Nanobody variants against a STAS domain-containing protein from Geodermatophilus

An aspartate on one of the target's helices was the most distinctive residue of this site, with the starting nanobody's CDR2 loop gathered around it in hydrogen bonds. The target was a STAS domain-containing protein from Geodermatophilus, or possibly one domain of it. All structures and outcomes here were predicted by computation, and none was measured.

Target sequence: MSQGTADTTTSGDPWTGADTRPQAPSFTATLDQVHGVVRTRGHLDALAADLLSGSIVALQRQGHRELTVQLRPLATIDADARRLLTDLAGRLAVDGVRLTFE

Starting nanobody sequence: QVQLVESGGGLVQAGGSLRLSCAASGFTASTGTMGWYRQAPGKQRELVAAIGFLGTTEYGDSVKGRFTISRGNAKNTVYLQMNSLSVEDTAVYYCARVEPGEGFRFGPEFVSYWGQGTQVTVSS

This is the structural model for those sequences.
């Protein structure tokens, strides 16, 4: 569950016209635990791939045998991140779990 | 129940080194994201280093190149090696379990469990 502060500006806030929002994270991932899907956005560096791998394994432990990572809107992927996720897919396949990227 | 116990703090001269250890217990199956944070007097707690599920690391800007976070496989232990210490590194250092959320953020508001802290004092 996300908790935003978007509605705090209803009282004539002097900052209403200023862009004081923190920069969005360079990568985000949202888990759909019902369907075994991870929806991602942004650039996939090695740290993001590590954290994403933790999320994928958590879904596997919930019993999902088919897991999908949706890389839309367009994601860019570092070579190290691609290797980490490719290795994870191979390990999951040995355990009978199919991981695919879209 | 989760427990995080820090050790290795103390007094050290500038330019010196210390190694902090954090023994974690209560984790049954997951090693999640772990981190070290610090709080100097009058300042907010800040990230020093974090280590992810597969060992990928992140560092605060002021400690990059001087500090190294690592994980002990057999002992459920996280370490912080601190080299080239300066007076500005004086703080209470906390081991933490981190839940970075969808944005993969490491601010103290994303910490789920804190250790009790260990004092590091760097003398000039």
């Amino acid at each position: 569950m996300s908790q935003g502060t978007a509605d705090t500006t209803t009282s004539g806030d002097p900052w209403t016209g200023a862009d004081t929002r923190p920069q969005a994270p360079s990568f985000t991932a949202t888990l759909d635990q019902v369907h075994g899907v991870v929806r991602t956005r942004g650039h996939l560096d090695a740290l993001a791939a590590d954290l994403l791998s933790g999320s994928i394994v958590a879904l596997q432990r919930q019993g999902h045998r088919e897991l999908t990572v949706q890389l839309r809107p367009l994601a860019t992927i570092d070579a190290d991140a691609r290797r980490l996720l490719t290795d994870l897919a191979g390990r999951l396949a040995v355990d009978g779990v199919r991981l695919t990227f879209e | 129940q989760v427990q995080l116990v820090e050790s290795g703090g103390g007094l050290v001269q500038a330019g010196g080194s210390l190694r902090l250890s954090c023994a974690a217990s209560g984790f049954t199956a997951s090693t999640g994201t772990m981190g070290w944070y610090r709080q100097a007097p009058g300042k907010q707690r800040e990230l020093v280093a974090a280590i992810g599920f597969l060992g990928t690391t992140e560092y605060g800007d002021s400690v990059k190149g001087r500090f190294t976070i690592s994980r002990g496989n057999a002992k459920n232990t996280v370490y912080l090696q601190m080299n080239s210490l300066s007076v500005e590194d004086t703080a209470v250092y906390y081991c933490a379990r981190v839940e970075p959320g969808e944005g993969f953020r490491f601010g103290p508001e994303f910490v789920s469990y804190w250790g009790q802290g260990t004092q590091v004092t760097v003398s000039s």

Residues are numbered sequentially along each chain, not by an antibody scheme. The aspartate, target Asp50, formed hydrogen bonds with the binder's backbone at Phe53, Leu54, Gly55 and Thr56, and with the Thr56 side chain. In CDR3, binder Phe104 lay against target Phe27, Ala48 and Leu51, and binder Phe106 against target Leu47. Each step edited the best design so far, called the reference, and was compared with it.

The first step, Gly103Glu in CDR3, outperformed the starting design in silico. The glycine had only grazed target Pro25, Phe27 and Thr28, whereas the glutamate rested against Thr28, on a strand. The pose shifted too, bringing binder Thr33 onto target Leu51 and binder Arg105 onto target Ser26. The gain may have come from the added side chain or from a less flexible loop. This variant became the reference.

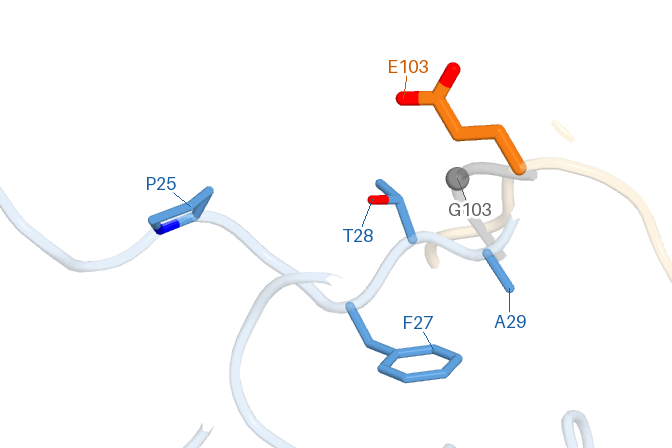
Gly103Glu beside target Pro25, Phe27, Thr28 and Ala29, with the old side chain gray, the new one orange and target residues blue. Here and below, any dashes link polar atoms that lie close in one sampled model; the text follows the consensus of the predictions, so the two can differ.

The next step paired Thr31Ile in CDR1 with Phe106Leu in CDR3 and came out behind in the prediction. The isoleucine settled against target Gly54, Val57 and Arg61, where threonine had made little contact. The leucine, however, hardly reached target Leu47, while the phenylalanine had covered both Leu47 and Leu51, and binder Arg105 no longer leaned on target Ser26. Losing the ring was a plausible cause, but the pair could not separate the edits. Neither was kept.

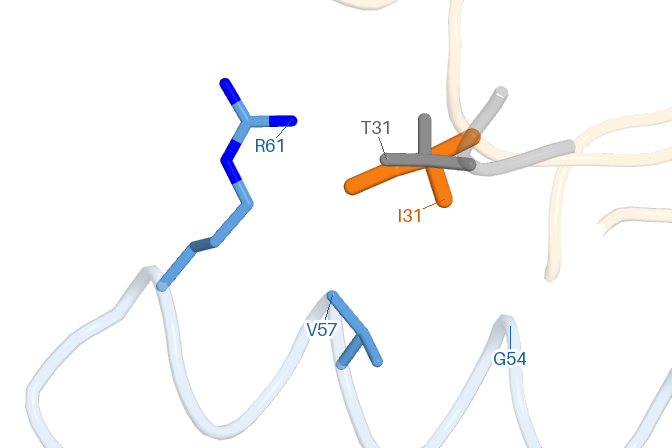
Thr31Ile near target Gly54, Val57 and Arg61, with the old binder laid onto the new pose.

Phe53Tyr and Thr56Arg, made together in CDR2, were predicted to be very harmful. In the reference, both binder residues hydrogen-bonded to target Asp50, with the ring lying over target Ser53, Gly54 and Val57 and the threonine beside target Ala46 and Leu47. The variant could not be placed reliably, so its contacts were unknown. Arginine might seem a natural partner for aspartate, but it may have been too long for this snug position; the tyrosine's hydroxyl could also have interfered. Both edits were dropped.

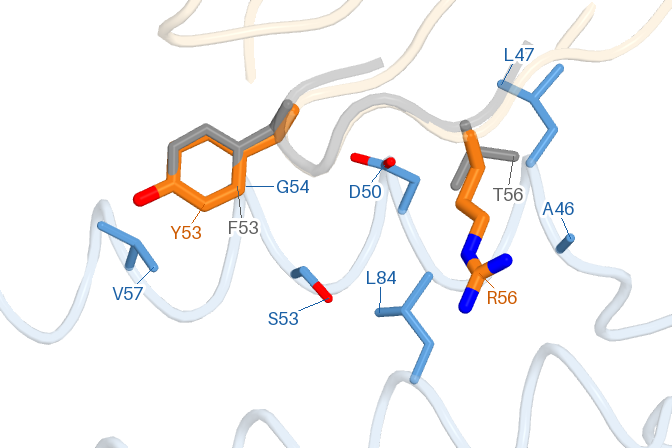
Thr56Arg and Phe53Tyr with target Ala46, Leu47, Asp50, Ser53, Gly54, Val57 and Leu84.

With Phe53Ser in CDR2 and Glu102Asp in CDR3, the modelled interface deteriorated sharply. Again no trustworthy pose emerged. Binder Glu102 had merely brushed target Ala29, so suspicion fell more on the serine, which is too small and polar to replace a ring lying across the flat helix surface at target Gly54. That remained an inference, and the reference stood.

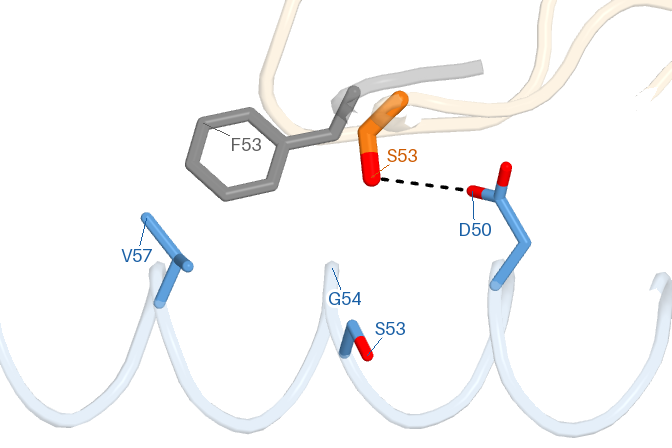
Phe53Ser with target Asp50, Ser53, Gly54 and Val57.

Ser30Asp in CDR1 came out about level with the reference in the prediction. The serine had no steady partner, and the aspartate formed a salt bridge with target Arg61. Binder Thr31 also gained contact with target Gly54, but binder Thr33 and Arg105 lost their packing against target Leu51 and Ser26, respectively. Gains and losses may have cancelled, and the edit was not adopted at this step.

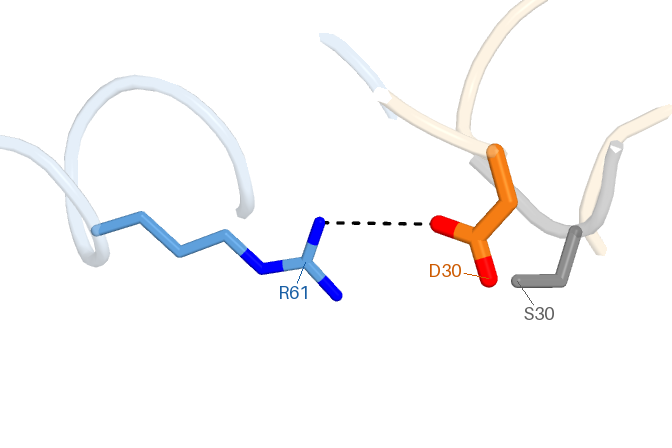
Ser30Asp and target Arg61.

Phe104Leu in CDR3 underperformed in silico and was set aside. The phenylalanine had pressed against target Phe27 and Leu51, but the leucine only skimmed these and target Thr28 and Ala29. Binder Phe106 also came away from target Leu51. Leucine is hydrophobic too, so this spot between strand and helix seemed to need the size or flat shape of the ring.

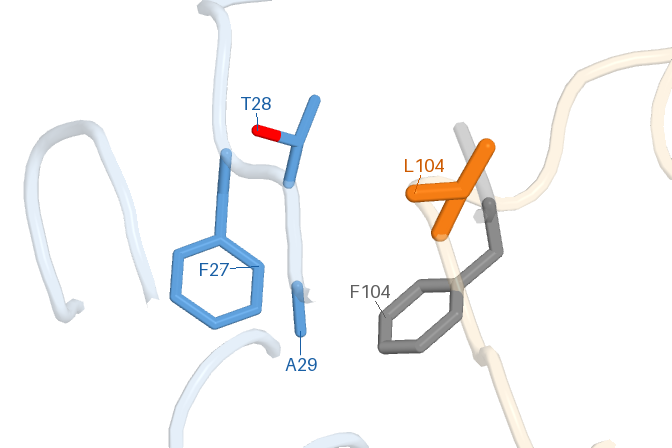
Phe104Leu near target Phe27, Thr28 and Ala29, with the old binder laid onto the new pose.

After Arg105Gly in CDR3, the modelled interface improved greatly. The arginine had lain against target Ser26 and hydrogen-bonded to it, while the glycine made only light contact with target Phe27, Thr28 and Leu51. The new packing appeared elsewhere: binder Ala50 met target Leu47, and binder Val98 and Pro100 closed onto target Leu51. In exchange, binder Thr33, Phe53 and Leu54 eased off target Leu51, Val57 and Ser53, respectively. Glycine, small and flexible, probably let the loop settle more closely around the target's leucines. The edit was carried forward.

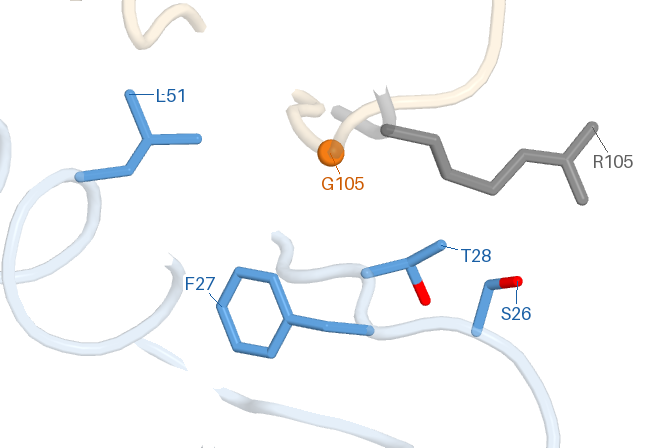
Arg105Gly with target Ser26, Phe27, Thr28 and Leu51.

Ser30Asp returned alongside Gly101Thr in CDR3, and the pair came out ahead in the prediction. The aspartate again bridged to target Arg61, where serine had lacked a partner. Binder Thr31 gained target Gly54 and binder Phe53 recovered target Val57, although binder Phe104 lost a contact with target Leu52. Binder residue 101 only grazed target Leu31 before and after. Threonine may have steadied the loop, or the salt bridge may have counted for more in this background, but neither edit could be credited alone. Both entered the reference.

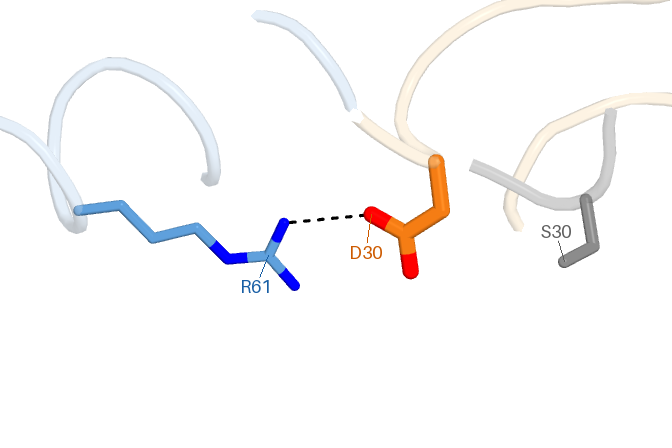
Ser30Asp and target Arg61, with the old binder laid onto the new pose.

Asp30Gln was predicted to be harmful. The salt bridge to target Arg61 disappeared, and the neutral glutamine found no lasting contact. This suggested that the negative charge was useful in this reference, which kept its aspartate.

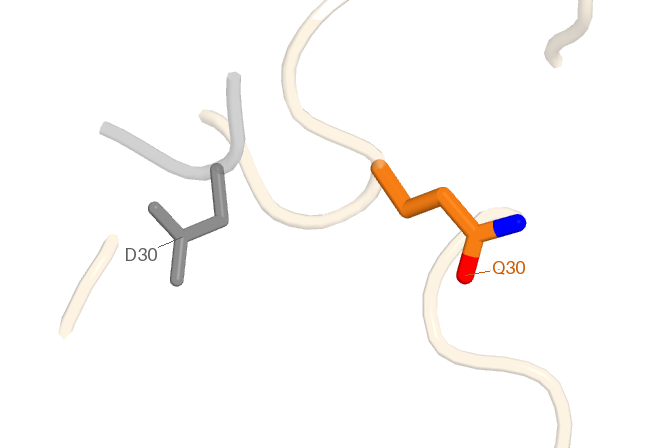
Asp30Gln, with the old binder laid onto the new pose and no target residue close enough to be drawn.

A step combining Thr101Asn and Glu103Tyr in CDR3 underperformed the reference in silico. Asparagine, like threonine, scarcely met target Leu31. The glutamate by now lay against target Thr30, whereas the tyrosine lay against target Thr28, and binder Phe104 lost touch with target Val38. The loop may have been pulled out of place along the strand, by either edit or both. Neither was retained.

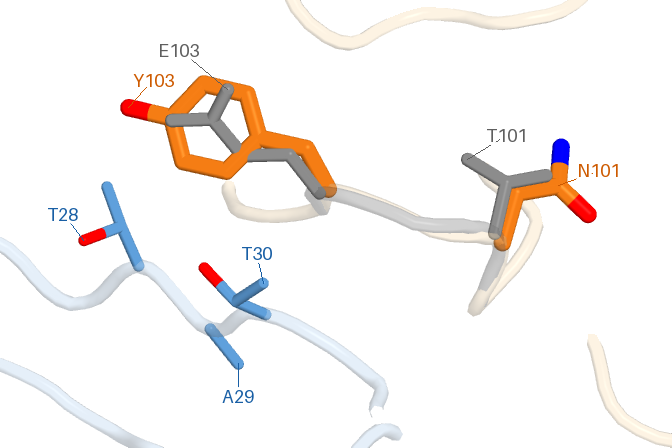
Glu103Tyr and Thr101Asn with target Thr28, Ala29 and Thr30.

When Phe106Leu was tried alone, the modelled interface deteriorated. The leucine kept the ring's partners, target Phe27, Leu47, Ala48 and Leu51, and even added a backbone hydrogen bond with Phe27. Only the contact between binder Ala50 and target Leu47 was lost, so the contacts explained little. A smaller side chain may touch the same neighbours while filling the space less well. The phenylalanine stayed.

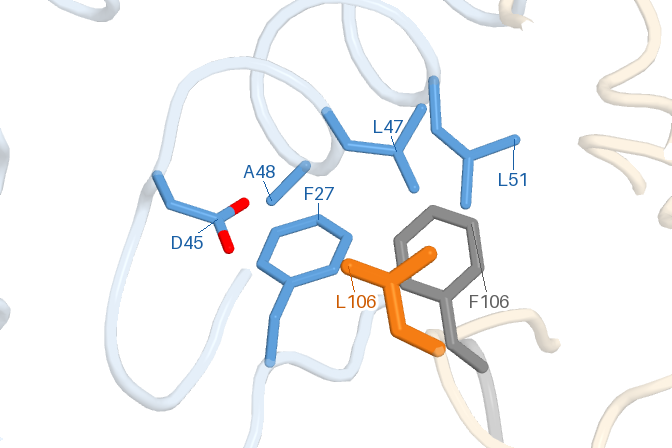
Phe106Leu among target Phe27, Asp45, Leu47, Ala48 and Leu51.

Gly52Lys in CDR2 fell far behind in the prediction and was discarded. The glycine had sat just within reach of target Leu47 and Asp50, and the lysine variant had no dependable pose. Despite the nearby negative charge, there was probably no room for a long side chain without displacing the binder backbone that held target Asp50.

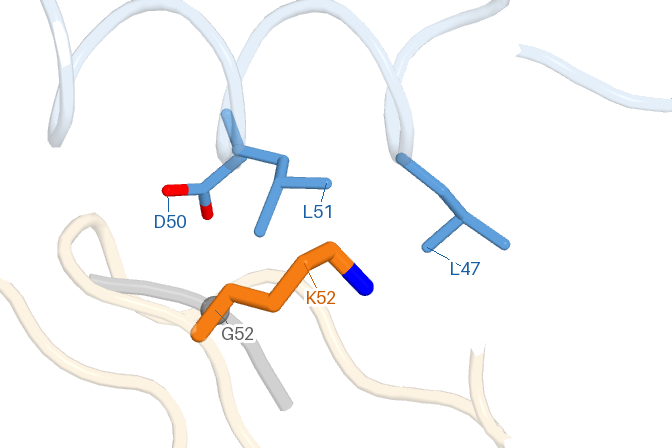
Gly52Lys with target Leu47, Asp50 and Leu51.

Glu102His in CDR3 was predicted to be harmless but no help, and the reference was unchanged. Both residues made the same backbone-to-backbone hydrogen bond with target Leu31. Such a bond does not use the side chain, which likely explained the tolerance.

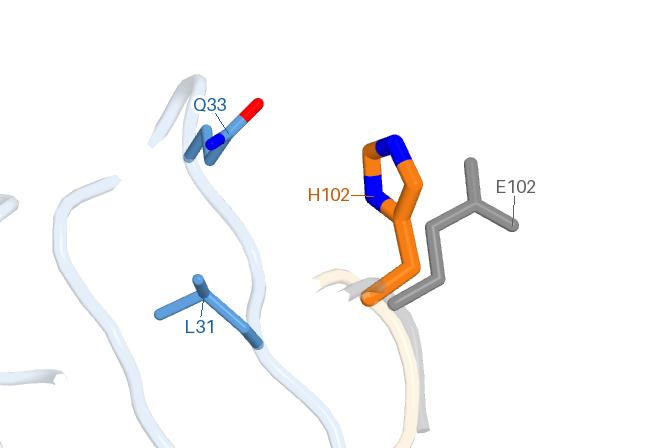
Glu102His beside target Leu31 and Gln33.

Glu58Gly in CDR2 made little difference in silico. The glutamate had rested on target Leu47 but also sat close to the like charge of target Asp45. Glycine removed that repulsion along with most of the packing, perhaps an even trade. Binder Asp30 also lost its salt bridge, and binder Thr31 and Phe106 drew back from target Gly54 and Phe27, respectively, so those contacts did not appear indispensable. The edit was not carried forward.

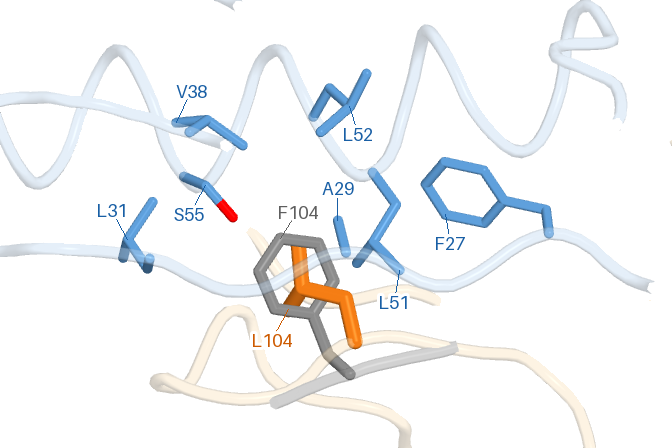
Phe104Leu among target Phe27, Ala29, Leu31, Val38, Leu51, Leu52 and Ser55.

Between Glu102His and Glu58Gly, Phe104Leu had been tried again on the same reference, and it underperformed by a wide margin in silico. The ring was now enclosed by target Phe27, Ala29, Val38, Leu51 and Ser55. Leucine preserved the backbone hydrogen bond with target Ala29 but packed against only Ala29 and Leu51. Binder Phe53 also lost target Val57, and binder Glu103 lost target Thr30. The penalty was larger than before, probably because the ring had more packing to lose, and the phenylalanine was retained.

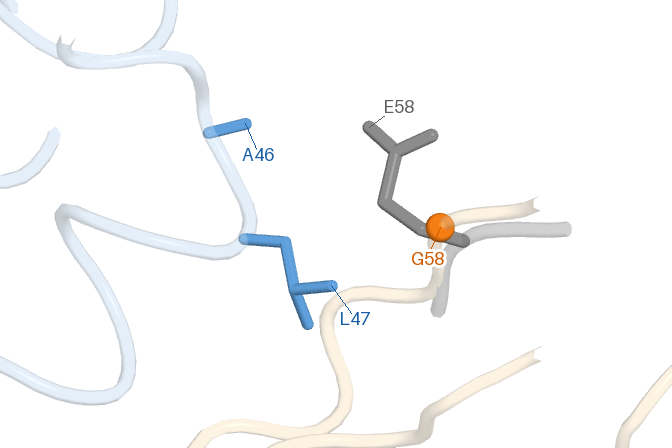
Glu58Gly with target Ala46 and Leu47.

The step after Glu58Gly, Glu103Ser, left the prediction about where it was. The glutamate had lain against target Thr30, while serine only brushed target Ala29 and Thr30. Neither the charge nor that packing seemed essential, so the earlier gain at this position may have owed more to replacing glycine. The reference kept its glutamate.

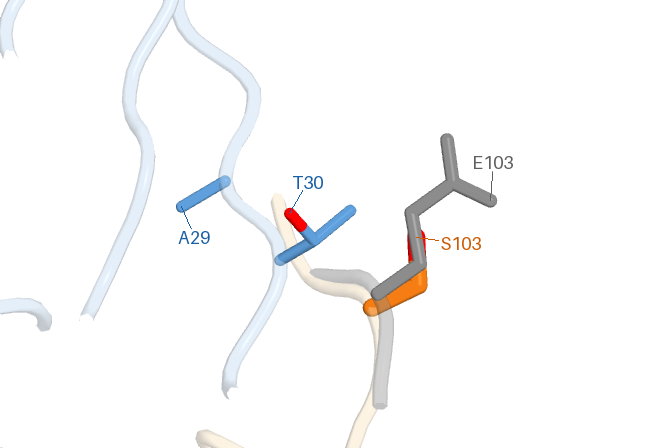
Glu103Ser beside target Ala29 and Thr30.

Pro100Met with Gly105Val, both in CDR3, came out far behind in the prediction. The proline had sat on target Leu51 and Ser55; methionine kept Ser55 but exchanged Leu51 for target Leu31. Valine pressed against target Thr28, whereas glycine had just grazed target Phe27. Binder Leu54 gained target Ser53, but binder Ala50 lost target Leu47, and binder Phe104 lost target Val38 and Ser55. Either edit could have reshaped the loop and partly unseated the ring. Neither was kept.

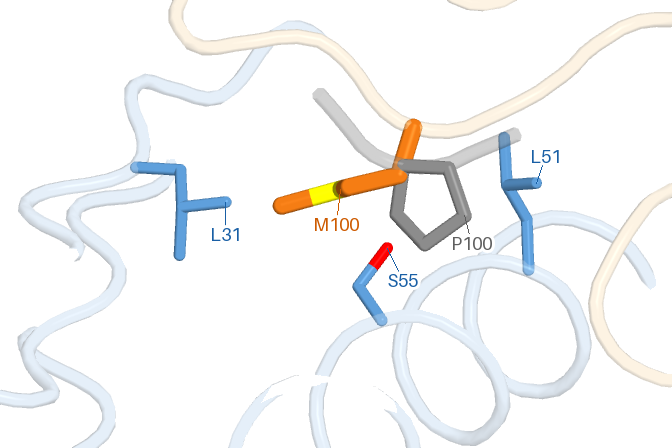
Pro100Met with target Leu31, Leu51 and Ser55.

The best design overall carried Ser30Asp, Gly101Thr, Gly103Glu and Arg105Gly. It far outperformed the start in silico, and its interface was predicted with confidence.

Final nanobody sequence: QVQLVESGGGLVQAGGSLRLSCAASGFTADTGTMGWYRQAPGKQRELVAAIGFLGTTEYGDSVKGRFTISRGNAKNTVYLQMNSLSVEDTAVYYCARVEPTEEFGFGPEFVSYWGQGTQVTVSS

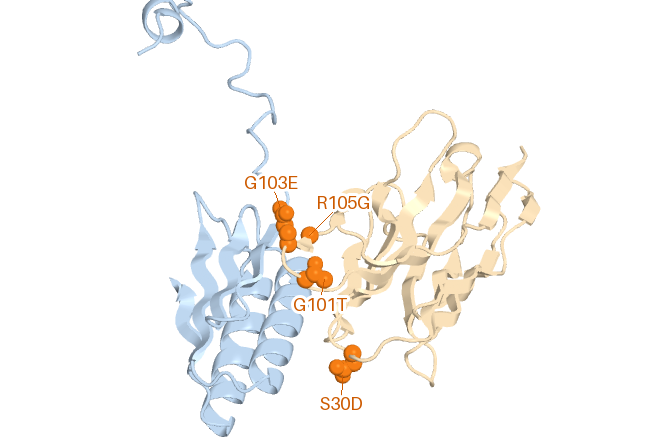
The whole final complex, with the target pale blue, the binder pale orange and the side chains that differ from the start as orange spheres.

The predictions favored a binder that held target Asp50 with its CDR2 backbone and covered the hydrophobic surface around target Phe27, Leu47 and Leu51 with CDR3. In the binder's CDR2, that meant keeping tiny Gly52 and, on the evidence of paired edits, aromatic Phe53 and short, hydroxyl-bearing Thr56. In its CDR3, it meant phenylalanine at 104 and 106, glycine between them and probably proline at 100. An acidic residue at binder position 30, facing target Arg61, seemed useful in some backgrounds, while binder positions 58, 102 and 103 tolerated glycine, histidine and serine, respectively. The predictions argued against long basic side chains in the tight CDR2 loop, bulk at binder position 105, and leucine in place of either phenylalanine beside it.